# Editing a Three-Helix Minibinder Against an Integrase SAM-like Domain

One acidic side chain, an aspartate, stood out in a target site otherwise rich in lysine, arginine and histidine. The target was a phage integrase SAM-like domain-containing protein from *Paenibacillus*, and the binder was a small protein of three helices. Every structure and every binding outcome described here was computed by a model; none was measured.

Target sequence: MSMIKEFEDWLIGNDNKILGRKLSKSSAYKYSRAINTISQDMIKEGLFEKSFYTNTSLQEIEKDILFIKNNKFFISKNQTGHNMYSVALDHFISFLQERD

Starting binder sequence: MSLEERLRALKRELIALASDAMDQEAPEPLQARIGRLLDGRYASESIVEAQRRSGRPNRRLRALVRRVVSVIEAGAAEVRAELDS

Backbone model:
């Protein structure tokens, strides 16, 4: 099963420590796809070599997320999206921590 | 409760509010309010972290951040009430 599908299913399945509840299918789809959108934007800007979904290192992902949050392209996109992208990243970190 | 602990708790609540608002398809102005609260919290956290790394306490700046965090906490409570109404 692909990591994007695993993350989407986790958001629906009520194992979310941040919320203590599950998200709707629509919201889970939006957040899981937001991770891909961020990954592709960063690859296009030459800042990443690969998607967060193909990276296997939680430590590397956490470092990359810290870098992104200070990057002007991400800050602008995140503000336009009313922080949907930063919220998705926070959920994604929680998902990866629970997978271990 | 320390300022750092307040910022962590505020982060969790604002993420929950943003997620709840999306899940409820809340009006865009309400989602934008949550976004601005998240921005303010991130900025506050960045200042606190920079001070901690520098090792040079600045009581005036820390007091300002404390006041900003209080405003954000109040805003989060208002949004929570709106979402739950």
């Amino acid at each position: 099963m692909s990591m994007i599908k695993e993350f989407e299913d986790w958001l629906i399945g009520n194992d979310n420590k941040i919320l203590g509840r599950k998200l709707s299918k629509s919201s889970a789809y939006k957040y899981s796809r937001a991770i891909n959108t961020i990954s592709q934007d960063m690859i296009k800007e030459g800042l990443f070599e690969k998607s967060f979904y193909t990276n296997t290192s939680l430590q590397e992902i956490e470092k990359d997320i810290l870098f992104i949050k200070n990057n002007k392209f991400f800050i602008s996109k995140n503000q336009t999206g009313h922080n949907m992208y930063s919220v998705a990243l926070d959920h994604f970190i929680s998902f990866l921590q629970e997978r271990d | 409760m320390s300022l750092e602990e307040r910022l962590r708790a505020l982060k969790r609540e604002l993420i929950a509010l943003a997620s709840d608002a999306m899940d409820q398809e809340a009006p865009e102005p309400l989602q934008a309010r949550i976004g601005r609260l998240l921005d303010g919290r991130y900025a506050s956290e960045s200042i606190v972290e920079a001070q901690r790394r520098s090792g040079r306490p600045n009581r005036r700046l820390r007091a300002l951040v404390r006041r900003v965090v209080s405003v954000i906490e109040a805003g989060a409570a208002e949004v929570r009430a709106e979402l739950d109404s």

The aspartate is the target's D90. In the starting model, the binder's K11 formed a salt bridge with it, although K11 also lay near the target's K69, a like charge. Further along helix 1, the binder's D20 and D23 paired with the target's R21, I15 packed against I18 and D90, and M22 lay over S27, K30, Y31 and M84. Helix 2 contributed E28 and A32 against H82, L38 and D39 against N83, and Y42 near K69 and N70. Helix 3 made no steady contact. Each trial below was made on the template, meaning the best design so far, and was compared with it.

## Trial 1: I15L, D20Y and A32S

Under I15L, D20Y and A32S, the predicted affinity of this binder moved far downward, and the template stayed as it was. The first two edits lay on helix 1 and the third on helix 2. Before them, I15 packed on the target's I18 and D90, D20 held a salt bridge with R21, and A32 rested on H82. Afterwards the model could not place the binder with confidence, so no new contacts can be described. One plausible reason is that tyrosine, being uncharged, could not replace the salt bridge of D20. The three edits came together, however, and their shares cannot be separated.

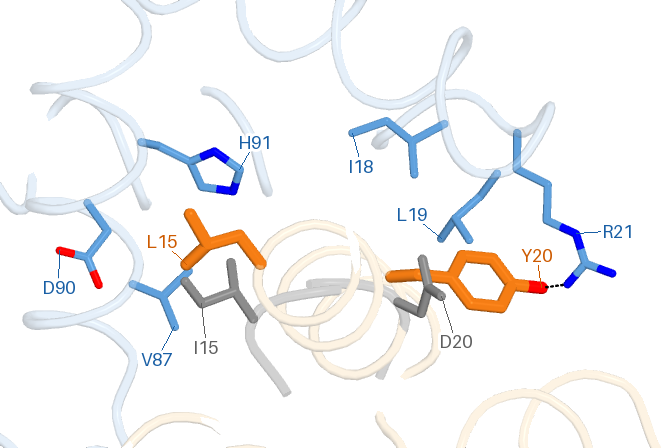
I15L and D20Y in close-up, with the old side chains in gray, the new ones in orange and the target's I18, L19, R21, V87, D90 and H91 in blue. Each close-up shows one of several predicted models, with close polar atoms joined by dashes; the text follows the consensus of the predictions, so the two can differ.

## Trial 2: A16L, M22Q and E28I

The A16L, M22Q and E28I variant of the binder lost a great deal of predicted affinity and was not carried forward. On helix 1, A16 had only grazed the target's L19, while M22 had packed on S27, K30, Y31 and M84. At the start of helix 2, E28 had hydrogen-bonded to H82 and packed against it. No trustworthy placement emerged for the edited binder, which leaves the new contacts unknown. The polar amide of glutamine was perhaps a poor substitute for methionine's greasy side chain, but any of the three edits could have contributed.

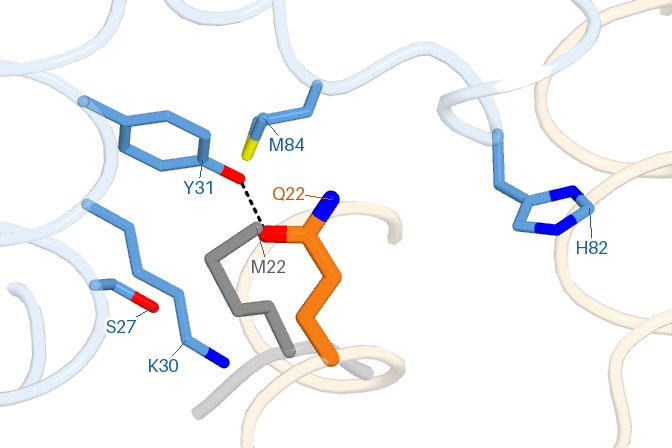
M22Q in close-up, with the target's S27, K30, Y31, H82 and M84.

## Trial 3: L38N

Predicted binding of the target by this binder after L38N remained comparable, and the template was kept. L38, on helix 2, had packed on the target's N83. Asparagine at the same position made only marginal contact with that residue. Since the leucine's partner was itself a polar side chain, little hydrophobic packing was probably lost in the exchange. The edit stood alone, so the result belongs to this position, at least in the starting context.

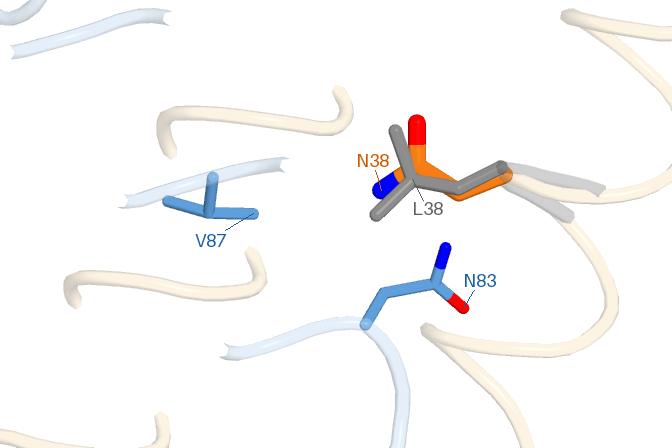
L38N in close-up, with the target's N83 and V87.

## Trial 4: E49Y

Consider E49Y, a single edit near the end of helix 2: it was predicted to help binding to the target, and it became part of the new template. Neither the old glutamate nor the new tyrosine made a steady contact with the target. The changes appeared elsewhere, on helix 1. K11 now packed on the target's D90, R12 on I18 and I15 on L19. In return, S19 lost its packing on L19 and its hydrogen bond to H91, and M22 lost its packing on S27. With losses and gains side by side and no contact at position 49 itself, the interface does not explain the improvement.

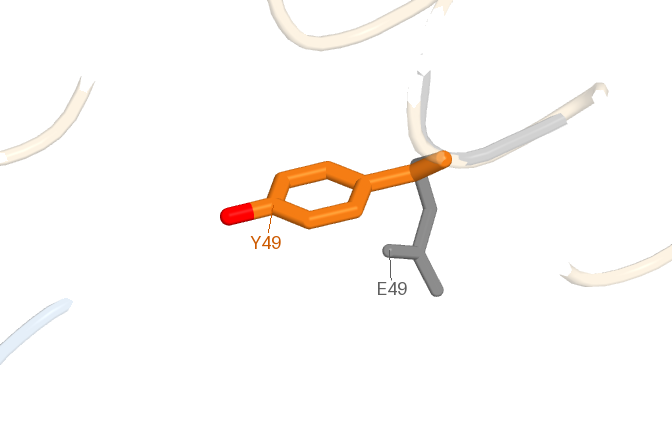
E49Y in close-up, with the old binder laid onto the new pose and no target residue close enough to be drawn.

## Trial 5: S19D, I34L and A74V

Together, S19D, I34L and A74V were a predicted gain for binding, and all three entered the template. S19, on helix 1, had hydrogen-bonded to the target's Y31. As aspartate, the residue kept that bond, added one to H91 and packed on L23. On helix 2, position 34 only brushed N83 both before and after, and position 74, on helix 3, touched nothing steadily in either form. Elsewhere, A18 gained packing on V87 and M22 regained S27, while I15 let go of L19. A short acidic side chain may suit the polar and basic surroundings of Y31 and H91 better than serine did, though the combined edit does not prove that S19D brought the gain.

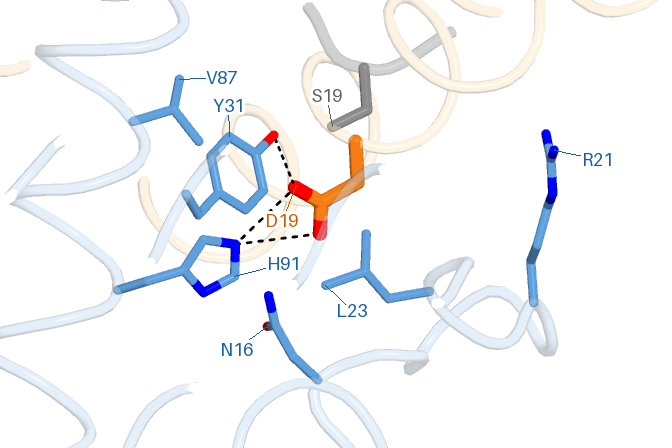
S19D in close-up, with the target's N16, R21, L23, Y31, V87 and H91.

## Trial 6: S70D

Per the model, S70D probably lowered affinity for the target, and the template was retained. The position lies on helix 3, where neither serine nor aspartate had a steady partner on the target. The one change in contacts was on helix 1, where the side chain of D23 gained a hydrogen bond to the backbone of the target's S24. An added bond would not ordinarily accompany a drop in predicted affinity, so the contacts leave this result unexplained.

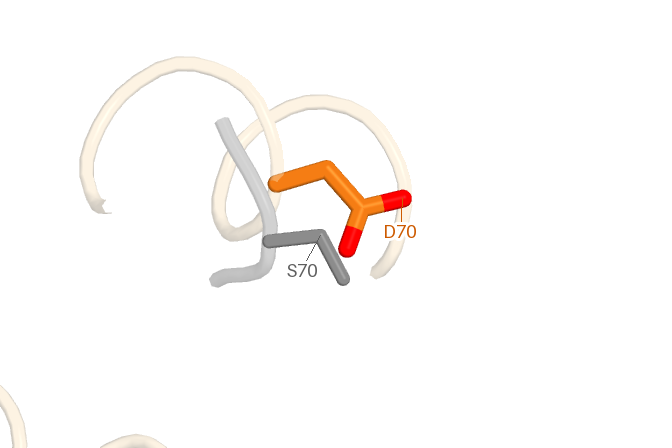
S70D in close-up, with no target residue close enough to be drawn.

## Trial 7: E13Q, Q31V and R41L

Under E13Q, Q31V and R41L, the predicted affinity of this binder moved upward, and the three edits joined the template. E13, on helix 1, had no steady contact, and neither did its replacement. On helix 2, Q31 had packed on the target's H82 and hydrogen-bonded to N83 through its own backbone; valine kept the packing but not the bond. R41, also on helix 2, had bridged to D90 while lying close to the like-charged K69, and leucine there contacted nothing steadily. K11 now formed a salt bridge with D90. M22 regained K30, and D23 bonded to the backbone of S24, while Y42 lost its packing on L66 and K69. Removing a positive charge from beside K69 may have relieved some repulsion, but the gain belongs to the set.

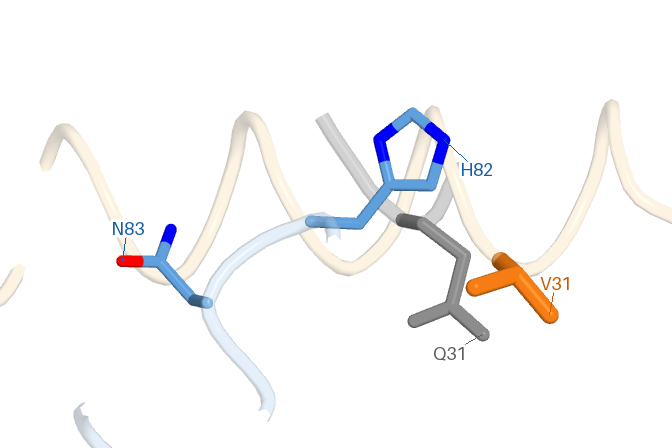
Q31V in close-up, with the target's H82 and N83.

## Trial 8: L61E

The L61E variant of the binder kept its predicted affinity, and the template did not change. L61 sat on helix 3 without a steady contact, and glutamate there found none either. On helix 1, A16 stopped packing on the target's I18, with no visible cost in the prediction. The tolerance of a charged side chain in place of a hydrophobic one probably reflects the position's distance from the interface.

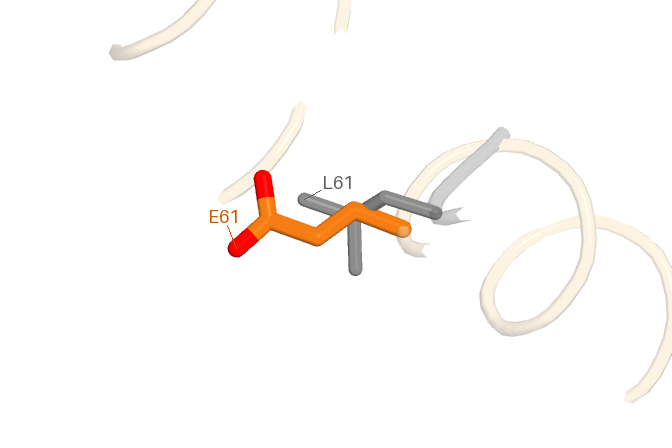
L61E in close-up, with no target residue close enough to be drawn.

## Trial 9: A21S, R66E and S70D

Predicted binding of the target by this binder after A21S, R66E and S70D remained comparable, and none of the edits was adopted. A21 lies on helix 1 and the other two on helix 3. None of the three positions had a steady partner on the target before or after, even though R66E reversed a charge. S70D had looked unfavorable alone on the earlier template. Whether the newer template or the accompanying edits masked that effect cannot be told from this trial.

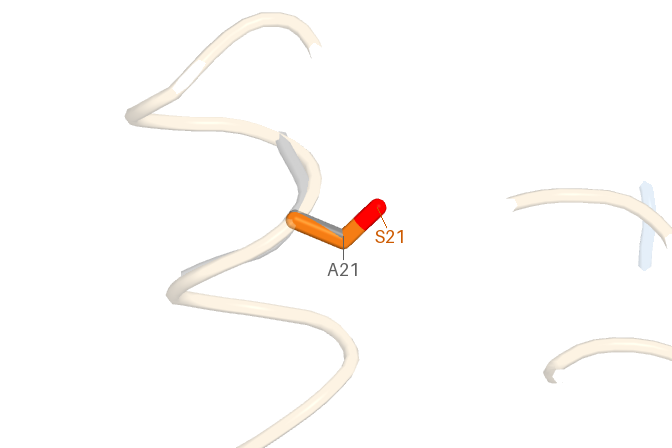
A21S in close-up, with no target residue close enough to be drawn.

## Trial 10: M22I, Q24Y and A32S

Turning to M22I, Q24Y and A32S, the model predicted that the set would hurt binding to the target badly, and the template stood. M22, on helix 1, had packed on the target's S27, K30 and Y31; isoleucine kept S27 and Y31 but lost K30. Two positions along, Q24 had only skimmed R21, whereas tyrosine packed on it and hydrogen-bonded to it. On helix 2, position 32 touched H82 faintly in both forms. The new tyrosine contacts did not rescue the design. Isoleucine's shorter reach is one possible reason, consistent with the lost K30 contact, but the edits were not tested apart.

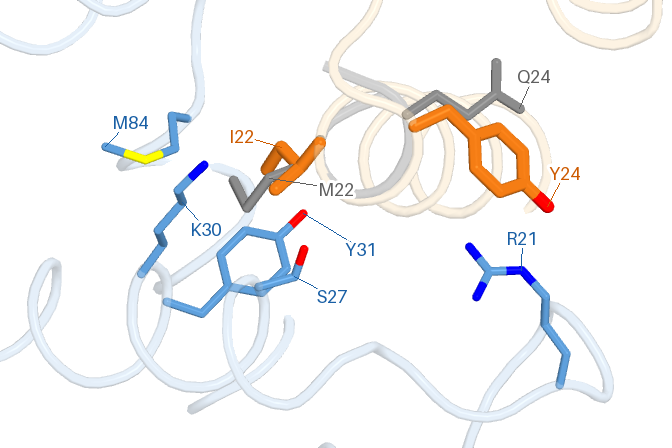
M22I and Q24Y in close-up, with the target's R21, S27, K30, Y31 and M84.

## Trial 11: R12K, D19L and L38F

R12K, D19L and L38F together were a large predicted loss for binding, and the template was left alone. On helix 1, R12 had packed on the target's I18, and D19 had packed on L23 and Y31 while hydrogen-bonding to Y31 and H91. On helix 2, L38 now packed on V87 as well as N83. The edited binder could not be positioned reliably, so its contacts are unknown. Leucine at position 19 could not have supplied the charge or hydrogen bonds of aspartate, which may account for part of the loss.

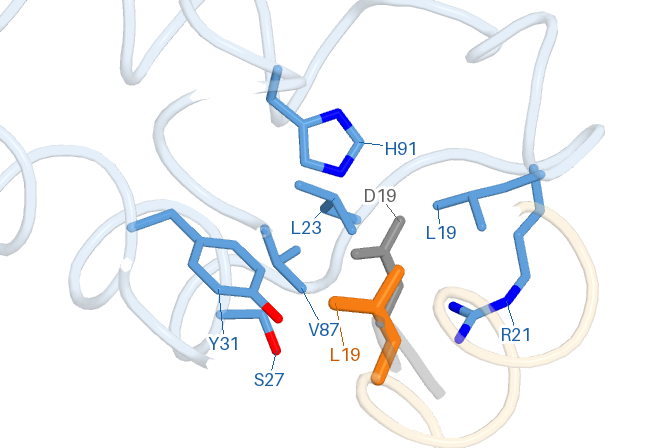
D19L in close-up, with the target's L19, R21, L23, S27, Y31, V87 and H91.

## Trial 12: P57V

Per the model, P57V probably did not alter affinity for the target, and proline remained in the template. This loop position, between helices 2 and 3, had no steady contact in either form. On helix 1, packing on the target's I18 passed from A16 to I15. With nothing at stake at position 57 itself, an unchanged prediction was unsurprising.

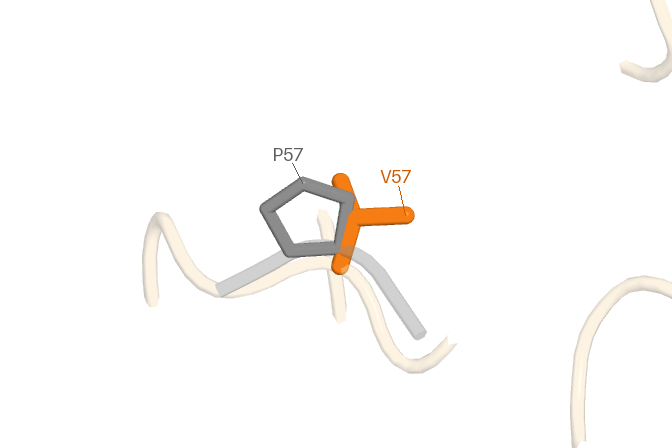
P57V in close-up, with no target residue close enough to be drawn.

## Trial 13: R12L, Q24N and L38T

Under R12L, Q24N and L38T, the predicted affinity of this binder moved far downward, and the template was unaltered. On helix 1, leucine at position 12 still packed on the target's I18, and asparagine at 24 lost the faint touch on R21. The larger change was on helix 2: L38 had packed on N83 and V87, but threonine only grazed S86. Nearby, D39 lost its hydrogen bond to N83, and Y42 exchanged N83 for K69. Threonine is smaller and more polar than leucine, so it probably covered V87 less well. L38N had been tolerated earlier, when no packing on V87 was present.

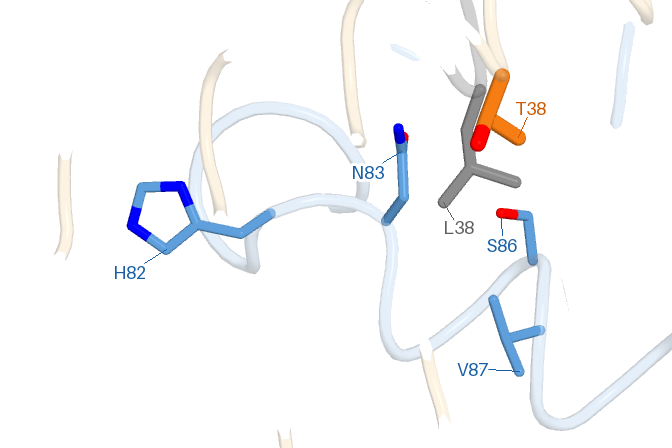
L38T in close-up, with the target's H82, N83, S86 and V87.

## Trial 14: A16L, D39N and S85Q

The A16L, D39N and S85Q variant of the binder lost predicted affinity, and the edits were set aside. On helix 1, A16 had packed on the target's I18; leucine kept that contact and added N16. On helix 2, D39 and its asparagine replacement both hydrogen-bonded to N83. The chain's last residue had no steady contact in either form. The contacts therefore do not explain the loss. Leucine's extra bulk at position 16 may have fitted poorly, but the trial does not isolate it.

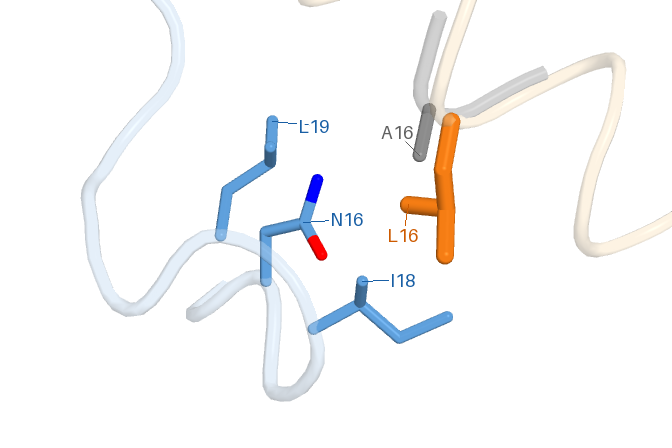
A16L in close-up, with the target's N16, I18 and L19.

## Trial 15: V71E

Predicted binding of the target by this binder after V71E remained comparable, and valine was retained. V71 lay on helix 3 without a steady target contact, and the same was true of glutamate. A16 again lost its packing on the target's I18, as it had with L61E and P57V, and again without a predicted penalty. A charge seemed to be tolerated here because the position took no part in the interface.

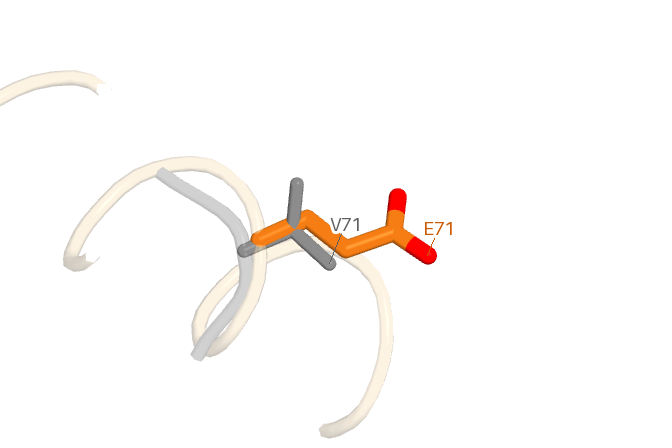
V71E in close-up, with no target residue close enough to be drawn.

## Trial 16: D19P

As for D19P, a single edit in helix 1, it was predicted to hurt binding to the target severely, and aspartate stayed in the template. D19 had packed on the target's L23 and Y31 and hydrogen-bonded to Y31 and H91. Proline kept only L23. Around it, I15 gained I18 and V87, and the backbone of A16 bonded to R21, but A16 lost I18 and the side chain of D23 lost its bond to the backbone of S24. Proline has no polar side chain and sits badly within a helix, so it was probably unable to do the work of aspartate.

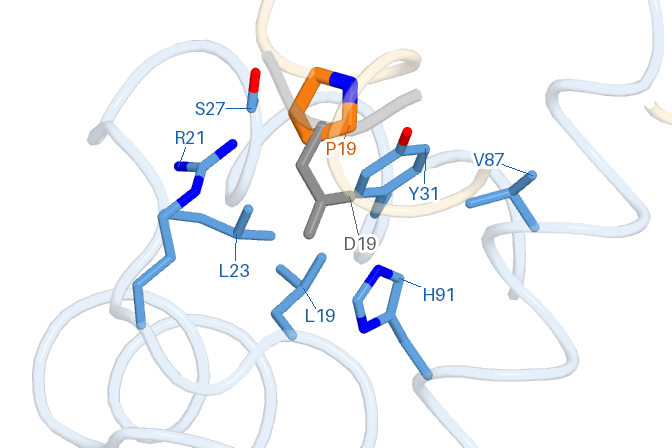
D19P in close-up, with the target's L19, R21, L23, S27, Y31, V87 and H91.

## Trial 17: A16G, D19E and Q24I

A16G, D19E and Q24I, all on helix 1, were together a large predicted loss for binding, and the template persisted. Glycine at position 16 lost the packing on the target's I18, although its backbone bonded to R21. Glutamate at 19 still packed on L23, but it bonded to S27 instead of Y31 and H91. Isoleucine at 24 had no steady contact. I15 gained V87 but lost D90 and H91, and A18 lost V87. Glutamate preserved the charge of aspartate on a longer side chain, and that added length may have cost the original partners. The other two edits remain possible contributors.

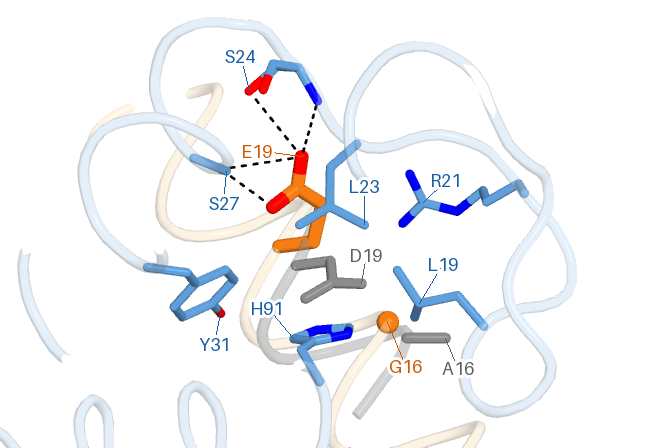
D19E and A16G in close-up, with the target's L19, R21, L23, S24, S27, Y31 and H91.

## Trial 18: L64A

Per the model, L64A probably did not alter affinity for the target, and leucine was kept. The position lies on helix 3 and had no steady contact with the target as leucine or as alanine. No contact changed elsewhere. Trimming a side chain that did not reach the target would be expected to matter little to the interface.

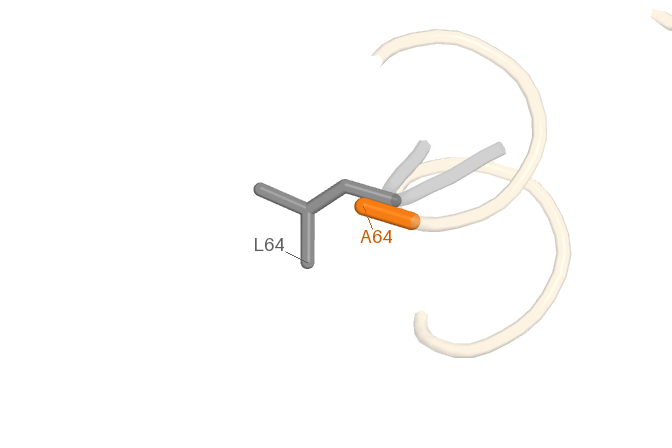
L64A in close-up, with no target residue close enough to be drawn.

## Trial 19: Y49R, P57T and L61E

Under Y49R, P57T and L61E, the predicted affinity of this binder did not move, and the template was retained. The edits fell on helix 2, the following loop and helix 3. None of the positions had a steady partner on the target before or after, and the only contact lost was the packing of A16 on the target's I18. Arginine at position 49 was thus tolerated in this combination, which suggests that the earlier predicted gain from E49Y did not strictly depend on an aromatic side chain.

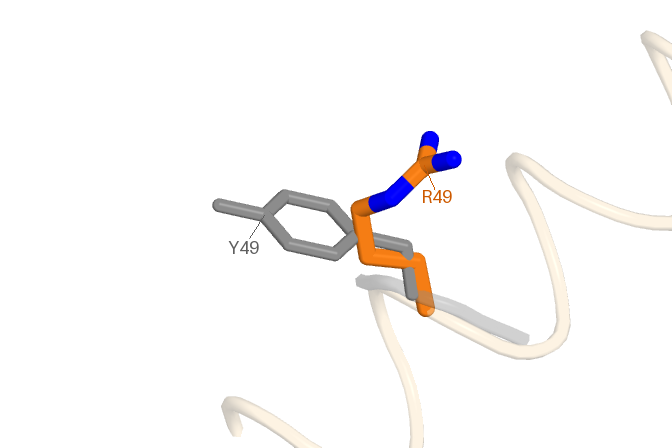
Y49R in close-up, with no target residue close enough to be drawn.

## The final design

The best design overall was the template formed in trial 7. It carried E13Q, S19D, Q31V, I34L, R41L, E49Y and A74V, and it was predicted to bind far better than the starting binder.

Final binder sequence: MSLEERLRALKRQLIALADDAMDQEAPEPLVARLGRLLDGLYASESIVYAQRRSGRPNRRLRALVRRVVSVIEVGAAEVRAELDS

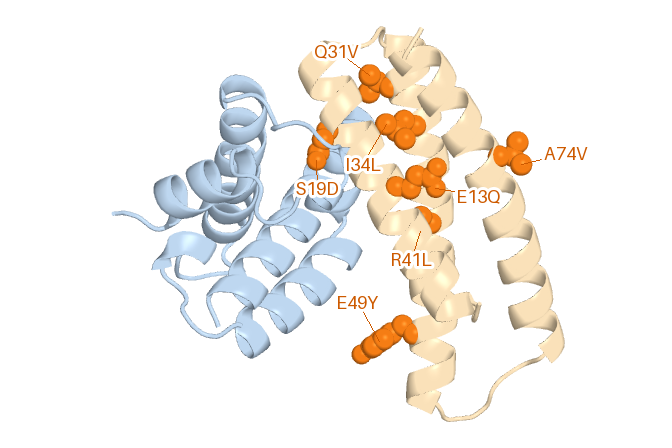
The whole final complex, with the target in pale blue, the binder in pale orange and the side chains that differ from the start as orange spheres.

## What this target wanted from a binder

The predictions favored a helix 1 that combined acids and hydrophobic side chains along the site. Position 19 gave the clearest lesson. Aspartate there reached the target's Y31 and H91, and proline alone was heavily penalized. Leucine and glutamate appeared only in losing sets, so a short acid was favored, with some doubt about the alternatives. D20 and D23 answered R21, S24 and S27; D20Y failed only in company, and D23 was never edited.

At position 22, methionine was favored over glutamine and isoleucine for covering S27, K30 and Y31, though both replacements were tested only within sets. Alanine was the safest choice at 16, since leucine and glycine occurred only in losing sets, yet its contact with I18 came and went without predicted cost. A basic residue at 11 suited D90, while removing the second positive charge near K69, at position 41, accompanied a predicted gain.

On helix 2, the predictions favored a hydrophobic side chain at 31 against H82, and leucine at 38 once it packed on V87. D39 and Y42 completed the contacts around N83, S86 and D90. Most edits on helix 3 and in the loop before it changed little, but S70D alone was unfavorable, so distance from the target did not guarantee neutrality.

The edits to avoid, on these predictions, were those that removed the acid at 19 or exchanged several helix 1 contact residues at once. New contacts were no assurance either: tyrosine at 24 gained R21 in a design that was still predicted to bind far worse.